Client: The target is the lactose/cellobiose-specific IIB subunit of a PTS system from Eubacteriales: MKRIVVACGSGIATSGLVANKINNLLEERGMVGKARADSIDIKSIDLEIGTADIFVSITPTFDLSNVRIPTFSGIPFLTGIGEEEIMDQFVGLL

The starting nanobody is: EVQLVESGGGLVQPGGSLRLSCAASGGTDTDYTLGWFRQAPGKEREFVAAIGLRRGTAAYADSVKGRFTISADNSKNTAYLQMNSLKPEDTAVYYCAKIDRRGREDWGQGTLVTVSS

The predicted pose of the binder on its target:
């Protein structure tokens, strides 16, 4: 099972909403058994990134220069603008 | 080239209100998100609010829900952030960002909001 981690710089409430949206979109695409999104506290990123396959950031200015996994903006999942385009890219990575 | 111009920052007393504006120009896309982020001294930049410009779908950080309202004027490619019931904790440089359908980001220069007696 592939793991998508979602982080926000201001706690976990917003990242929880994004993770829920991603999981709903995975279900619509029949991918529930293949991948799951989990929200994490940004302070845990160094521990969590080692077990993650995809990273989704709601705080775009967070420094991810040493992150080697694919990284995406989470904002499209909050407004609905571009969420399907990003999900299409996830499918290519899973 | 995308350009973002923020305005409306200033000094205000606790409990006061301010309205920020962010005008986007120079892009070719017609359906995108405008968002507000803020950075207080010594802290990481944090999400405040975002709105889809054509659809009007808005999202807020928990810390500002009920106090801040984001709105859009699609004809002007502009988003507005109405900030009410301001607290000293809201003091920060507020940045506008444009996020396109592929998640690419463009940023404004920032506008300072100071909430102090």
């Amino acid at each position: 099972m592939k793991r998508i981690v979602v982080a926000c710089g201001s706690g976990i409430a917003t990242s929880g909403l994004v993770a829920n949206k991603i999981n709903n979109l995975l279900e619509e695409r029949g991918m529930v058994g293949k991948a799951r999104a989990d929200s994490i506290d940004i302070k845990s990123i160094d521990l969590e990134i080692g077990t993650a396959d995809i990273f989704v950031s709601i705080t775009p200015t967070f420094d991810l220069s040493n992150v080697r996994i694919p990284t995406f903006s989470g904002i499209p999942f909050l407004t609905g603008i571009g969420e399907e385009e990003i999900m299409d890219q996830f499918v290519g990575l899973l | 080239e995308v350009q973002l111009v923020e305005s409306g920052g200033g000094l205000v007393q606790p409990g006061g209100s301010l309205r920020l504006s962010c005008a986007a120009s120079g892009g070719t896309d017609t359906d995108y998100t405008l968002g507000w982020f803020r950075q207080a001294p010594g802290k990481e930049r944090e999400f405040v609010a975002a709105i889809g410009l054509r659809r009007g779908t808005a999202a807020y950080a928990d810390s500002v829900k009920g106090r801040f309202t984001i709105s859009a004027d699609n004809s002007k490619n502009t988003a507005y952030l109405q900030m009410n019931s301001l607290k000293p904790e809201d003091t920060a440089v507020y940045y506008c960002a444009k996020i396109d359908r592929r998640g690419r980001e463009d940023w404004g220069q920032g506008t300072l909001v100071t909430v102090s007696s």

Where do they meet?

Consultant: At a largely hydrophobic target surface around Ile75, Pro76, Leu78, Thr79 and Ile81, flanked by Pro60 and Glu85. The binder uses its CDR loops and framework residues such as Phe37, Phe47 and Trp107. Numbering is sequential along each chain, with no antibody scheme. Every structure and outcome here is computed, and none has been tested experimentally.

Client: What does Thr33Val/Asp100Leu do?

Consultant: It is predicted to destabilize the complex greatly, leaving no reliable pose. Thr33 in CDR1 hydrogen-bonds to target Thr79, which valine cannot do, while Asp100 in CDR3 only grazes target Pro76. The missing hydroxyl is a plausible cause, though not isolated.

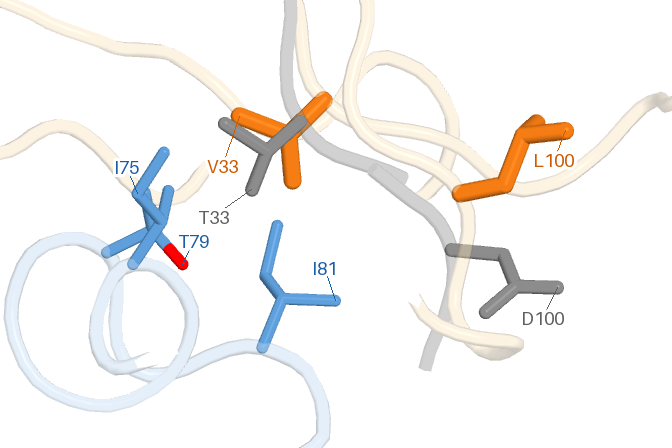
Thr33Val/Asp100Leu near target Ile75, Thr79 and Ile81, with old side chains gray, new ones orange and target residues blue. Here and below, any dashes link polar atoms that lie close in one sampled model; the description keeps to bonds found in a majority of the models.

Client: And Arg55Lys/Asp100Gln/Arg101Trp?

Consultant: A much weaker binder is expected, with no dependable placement. The substitutions replace Arg55 in CDR2, which hydrogen-bonds to the target's Gly80 backbone, and Arg101 in CDR3, which forms a salt bridge with target Glu85. Either could matter.

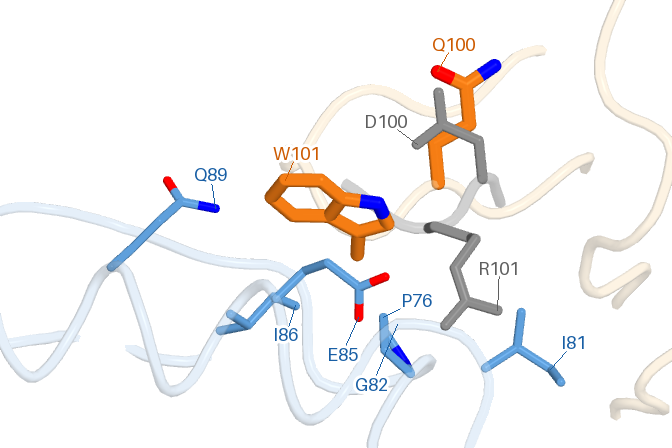
Arg101Trp/Asp100Gln overlaid on the earlier pose, near target Pro76 and Glu85.

Client: What about Ala50Val/Arg101Phe/Glu105Asp?

Consultant: It is far inferior by the score, and its pose is uncertain. Phenylalanine cannot keep the salt bridge, valine adds bulk in CDR2 beside target Ile75, and aspartate shortens a CDR3 side chain resting on target Pro60.

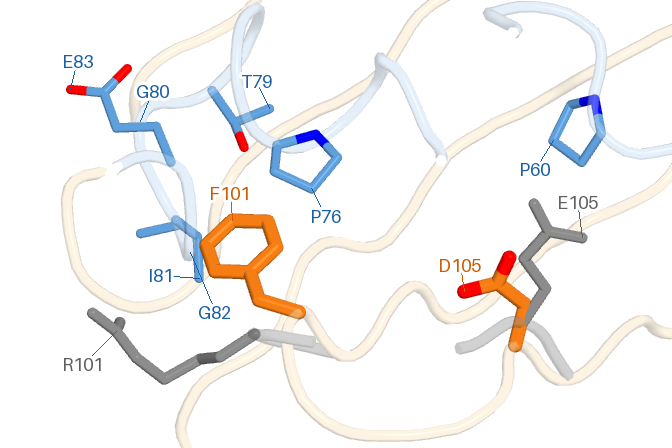
Arg101Phe/Glu105Asp overlaid on the earlier pose, near target Pro60 and Gly82.

Client: How does Asp31Ser/Arg55Tyr fare?

Consultant: The modelled interaction is essentially unchanged, so the starting design remains the incumbent. Ser31 in CDR1 loosens the contact with target Ile81, and Tyr55 makes no lasting contact. A new backbone hydrogen bond between binder Thr57 and target Thr79 may compensate. Arg55 appears replaceable in this setting.

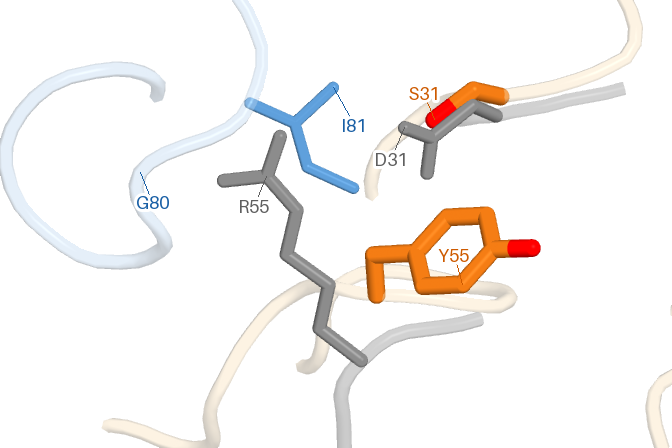
Arg55Tyr/Asp31Ser beside target Gly80 and Ile81.

Client: And Arg55Phe/Gly103Tyr?

Consultant: That is expected to hurt. Phe55 still lies against target Ile81 but loses the Gly80 hydrogen bond. Tyr103 in CDR3 reaches target Phe72, Glu85 and Ile86 and bonds to the Glu85 backbone, so added contact alone does not ensure a gain.

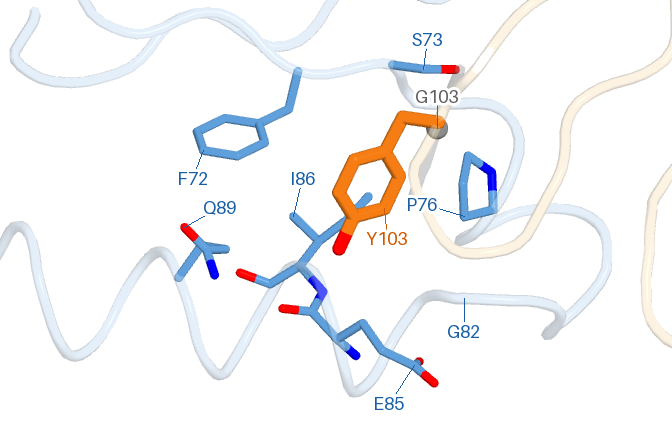
Gly103Tyr among target Phe72, Glu85 and Ile86.

Client: What happens with Gly52Thr/Ile99Thr?

Consultant: The modelled interaction gets weaker. Thr52 in CDR2 gains contact with target Thr79 and Ile81, but binder Phe47 lets go of target Ile58 and Ile75. Thr99 in CDR3 still meets target Ile75 and Pro76, where a hydroxyl probably suits the greasy surface poorly.

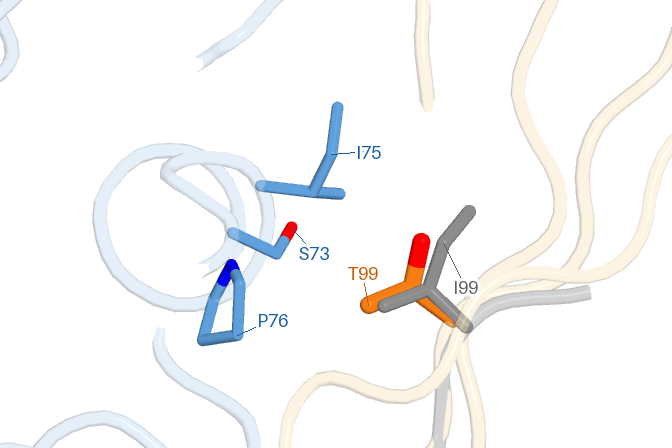
Ile99Thr beside target Ile75 and Pro76.

Client: What comes of Thr33Ser/Leu53Val/Arg102Gln?

Consultant: It is predicted to stabilize the complex and becomes the incumbent. Ser33 keeps the hydrogen bond to target Thr79, Val53 stays clear of the target, and Gln102 brushes target Glu85, Ile86 and Gln89. Binder Phe37, Ala50 and Arg101 gain packing on target Thr59, Ile75 and Ile81 respectively. No single substitution can take the credit.

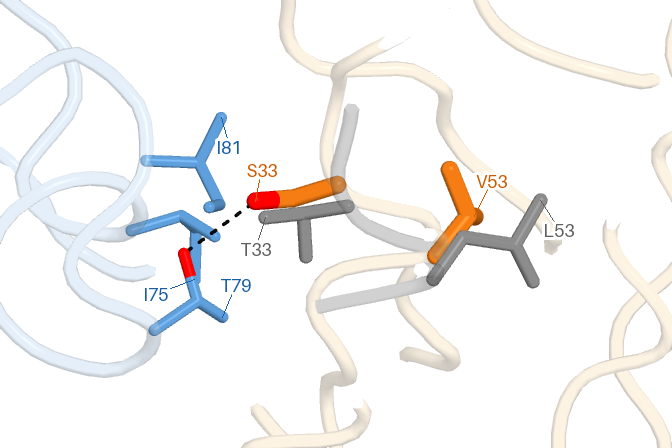
Thr33Ser/Leu53Val with target Ile75, Thr79 and Ile81.

Client: And Gly52Tyr/Arg101Tyr/Gln102Leu?

Consultant: This is expected to hurt badly, and no trustworthy pose emerges. Tyr101 cannot form the salt bridge to target Glu85, and a ring replacing Gly52 may crowd target Thr79 and Ile81.

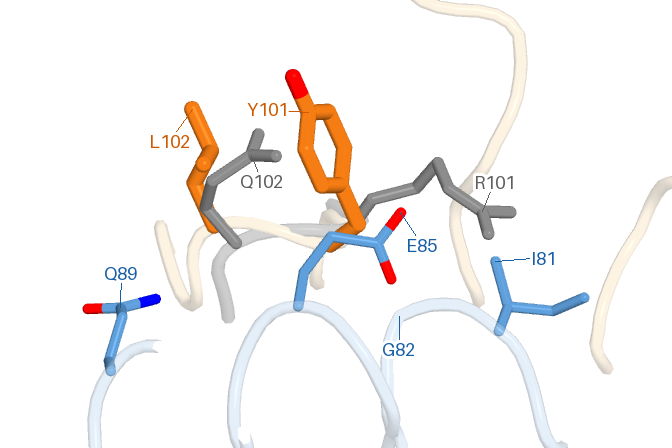
Arg101Tyr/Gln102Leu overlaid on the earlier pose, near target Glu85 and Gln89.

Client: What about Ser33His/Ile51Val/Arg55Ala?

Consultant: The modelled interaction gets much weaker. His33 keeps the bond to target Thr79 and adds contacts with Ile75, Pro76 and Ile81. However, Ala55 gives up the Gly80 bond, Val51 loses a faint contact, and binder Asp31, Ala50 and Arg101 lose packing. Histidine may be displacing its neighbours.

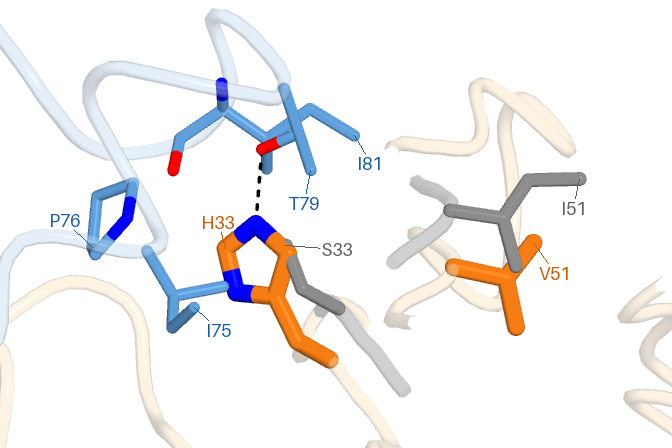
Ser33His/Ile51Val with target Ile75, Pro76, Thr79 and Ile81.

Client: How about Ser33Tyr/Ala50Val/Gly52Tyr?

Consultant: It is far inferior by the score, with no credible docking. All three substitutions enlarge small residues facing target Ile75, Thr79 or Ile81, which suggests overcrowding.

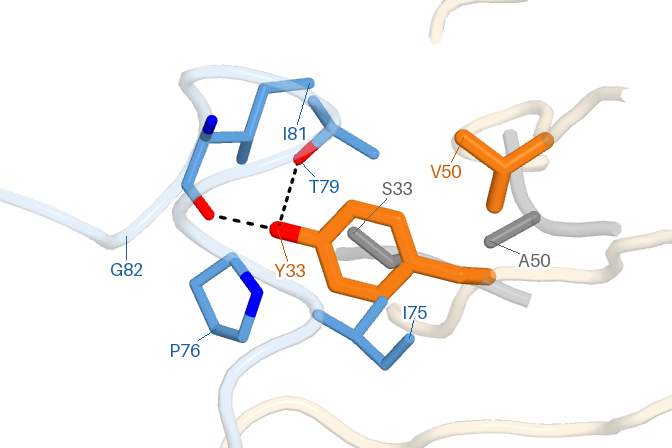
Ser33Tyr/Ala50Val near target Ile75, Thr79 and Ile81.

Client: What does Ser33Thr/Thr57Asn/Ile99Val give?

Consultant: A stronger binder is expected, and it takes over as the incumbent. The restored Thr33 maintains the bond to target Thr79, while Asn57 in CDR2 trades packing on that residue for a hydrogen bond to its backbone. Val99 still covers target Ile75 and Pro76, and the framework contacts rearrange. The added bond may contribute, but the substitutions come together.

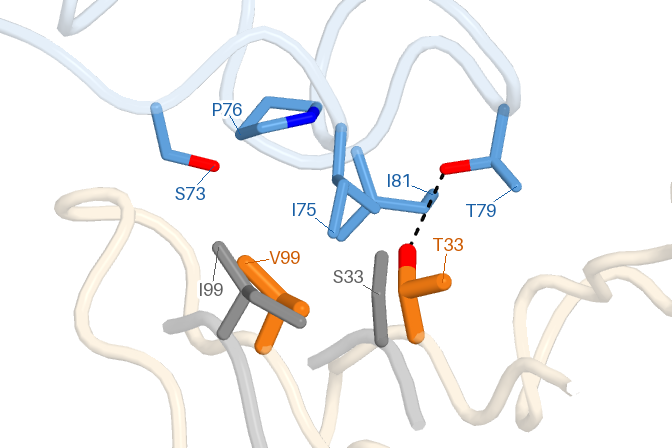
Ser33Thr/Ile99Val beside target Ile75, Pro76 and Thr79.

Client: And Thr33Asp/Val99Ile/Glu105Gln?

Consultant: They are predicted to destabilize the complex severely, leaving the pose unresolved. Asp33 brings charge to the hydrophobic surroundings of target Thr79, and Gln105 alters a side chain now hydrogen-bonded to target Ser73. Ile99 fits in earlier incumbents, making it a less likely cause.

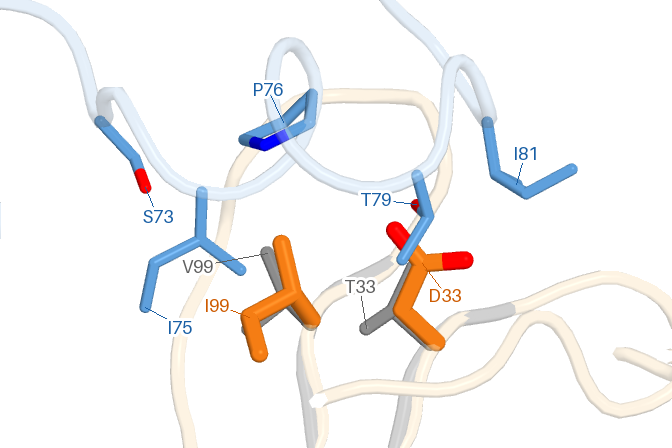
Thr33Asp/Val99Ile overlaid on the earlier pose, near target Ile75, Pro76 and Thr79.

Client: What about Gly52Pro/Asn57Gly?

Consultant: That pair is expected to hurt greatly. Pro52 presses against target Thr79 and Ile81, but Gly57 loses the backbone bond to Thr79, and binder Thr33 stops packing there. Proline may also distort CDR2.

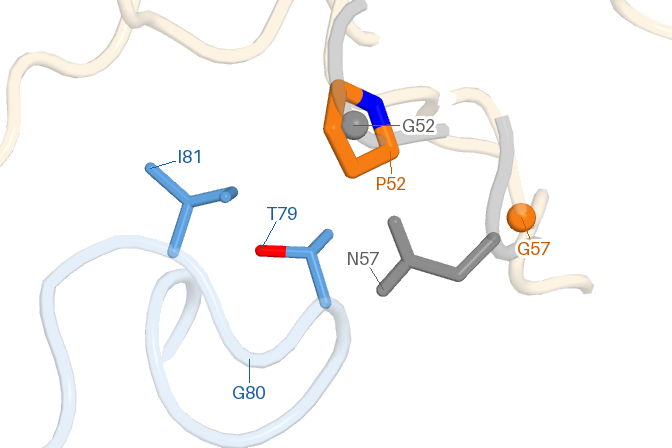
Gly52Pro/Asn57Gly beside target Thr79, Gly80 and Ile81.

Client: How does Tyr32Asn/Arg55Thr/Arg101Lys do?

Consultant: By the score it is far inferior. Lys101 preserves the salt bridge to target Glu85, though with less packing, while binder positions 32 and 55 only skim target Ile81 before and after. These modest changes do not explain the drop.

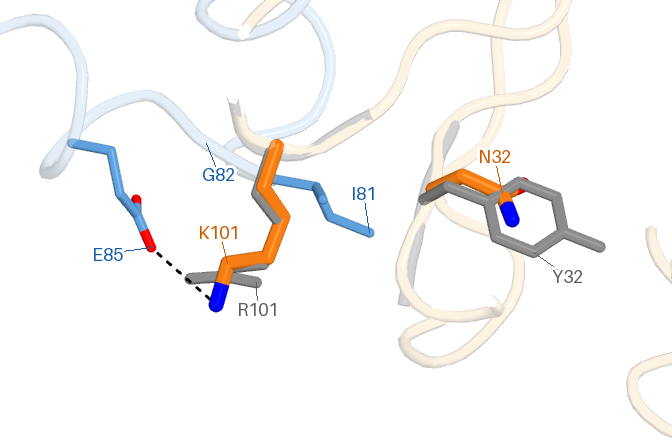
Arg101Lys/Tyr32Asn with target Ile81, Gly82 and Glu85.

Client: And Asp31Tyr/Arg55Leu?

Consultant: A far weaker binder is expected. Tyr31 touches target Ile81 as lightly as the aspartate does, and Leu55 packs more closely on it than the arginine. The contacts offer no explanation.

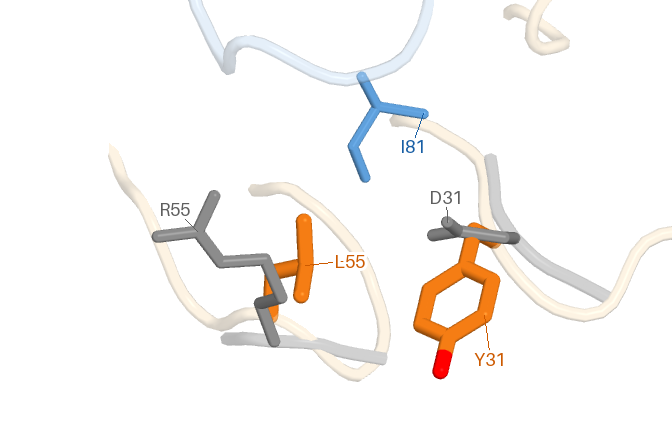
Arg55Leu/Asp31Tyr around target Ile81.

Client: What happens with Ile51Val/Arg101Val/Glu105Asp?

Consultant: The modelled interaction gets much weaker, and the binder shifts. Val101 exchanges the salt bridge for a backbone hydrogen bond with target Ser73 and packing on Ile86. The shorter Asp105 loses its side-chain bond to Ser73, while Val51 changes little. Binder Glu44 and Arg45 also release target Gly9 and Thr61.

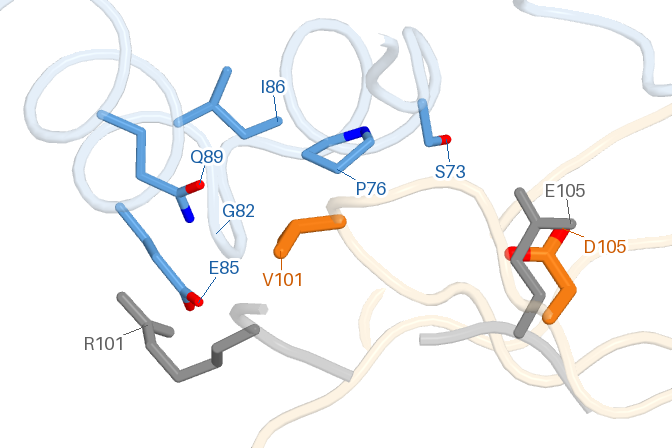
Arg101Val/Glu105Asp near target Ser73, Glu85 and Ile86, with the old binder overlaid on the new pose.

Client: What about Gly52Pro/Gly103Lys/Glu105Leu?

Consultant: It is predicted to destabilize the complex heavily, with no convincing pose. Leu105 cannot hydrogen-bond to target Ser73 through its side chain, and replacing both glycines may restrict the loops.

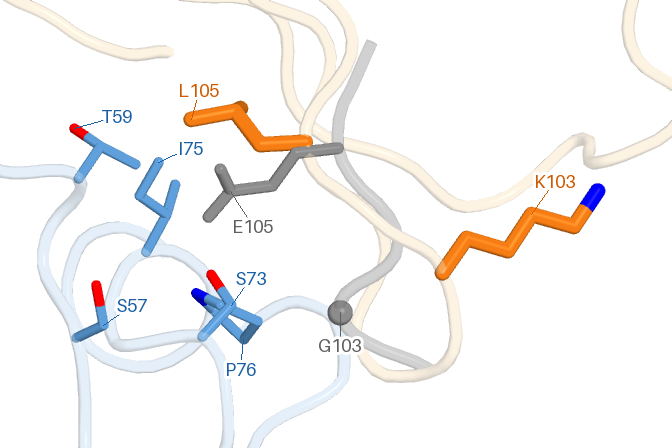
Glu105Leu/Gly103Lys overlaid on the earlier pose, near target Ser73, Ile75 and Pro76.

Client: And Asp31Leu/Tyr32Thr/Val99Ile?

Consultant: These are expected to hurt sharply, and the placement becomes unreliable. Binder Asp31 and Tyr32 hardly reach target Ile81, and isoleucine at 99 is tolerated earlier, so the contacts give little clue. The two CDR1 residues may support their loop's shape.

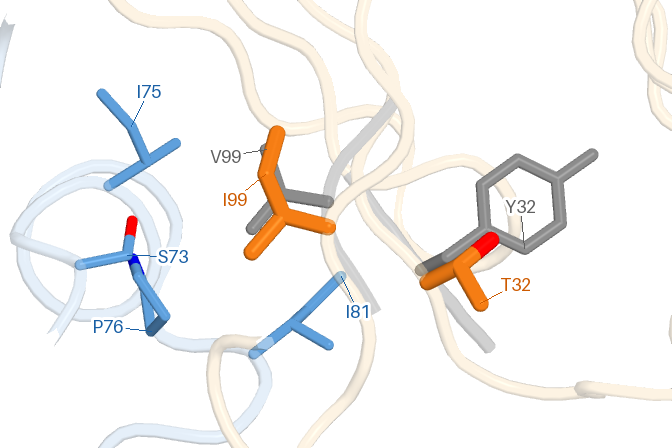
Val99Ile/Tyr32Thr near target Ile75, Pro76 and Ile81.

Client: What does Ala59Thr/Gly103Ala do?

Consultant: It is superior by the score and becomes the incumbent. Binder Thr59 in CDR2 keeps its packing on target Leu78 and adds a hydrogen bond to that backbone. Ala103 settles against target Gly82, Glu85 and Ile86, while binder Glu44 and Arg45 gain contacts along target Pro60 to Phe62. Arg101 loses its salt bridge, so that link appears dispensable here. Neither substitution is tested alone.

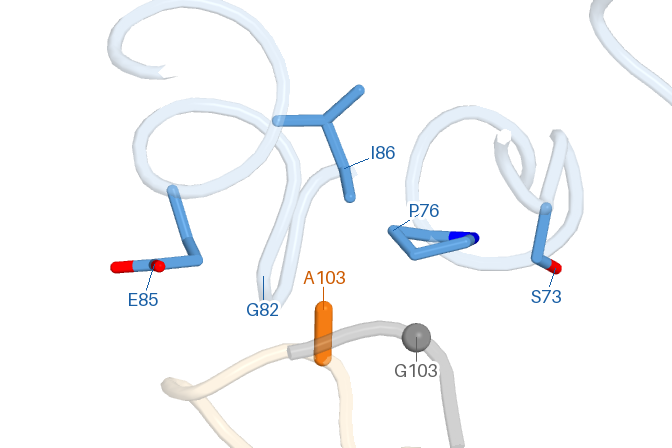
Gly103Ala beside target Gly82, Glu85 and Ile86.

Client: Which design comes out best overall?

Consultant: That incumbent, which is expected to be a far stronger binder than the start and has a confidently predicted interface. It carries Leu53Val/Thr57Asn/Ala59Thr/Ile99Val/Arg102Gln/Gly103Ala: EVQLVESGGGLVQPGGSLRLSCAASGGTDTDYTLGWFRQAPGKEREFVAAIGVRRGNATYADSVKGRFTISADNSKNTAYLQMNSLKPEDTAVYYCAKVDRQAREDWGQGTLVTVSS

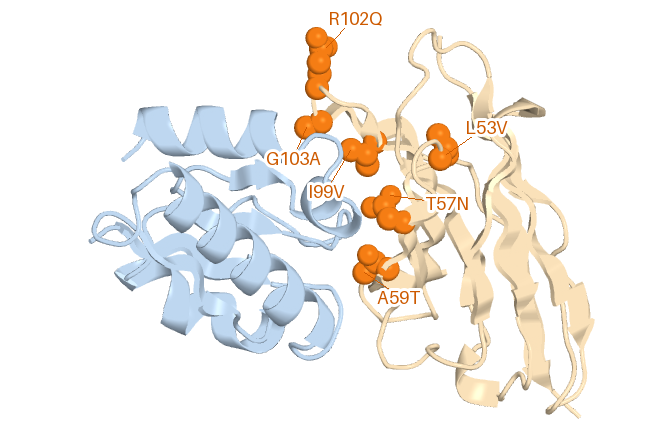
The final complex, with the target pale blue, the binder pale orange and side chains that differ from the start as orange spheres.

Client: So what does this target want from a binder?

Consultant: The predictions favor hydrophobic packing edged with hydrogen bonds. Binder Phe37, Phe47, Val99 and Trp107 cover target Thr14, Ile58, Pro60, Ile75, Pro76 and Leu78. Position 33 suits a small hydroxyl, threonine or serine, for target Thr79. Asn57 and Thr59 offer polar groups to the backbone of target Thr79 and Leu78, and a compact Ala103 fits against Ile86. Glu105 reaches target Ser73, while framework residues 44 to 46 hydrogen-bond around target Ser10 and Thr61.

The predictions disfavor bulk or charge at binder position 33, larger residues at 50 and 52, threonine at 99, and replacing Tyr32 or Glu105. Every round replacing Arg101 also fares much worse, although the best design does without its salt bridge. Because all these substitutions come in combinations, they are tendencies rather than rules for single positions.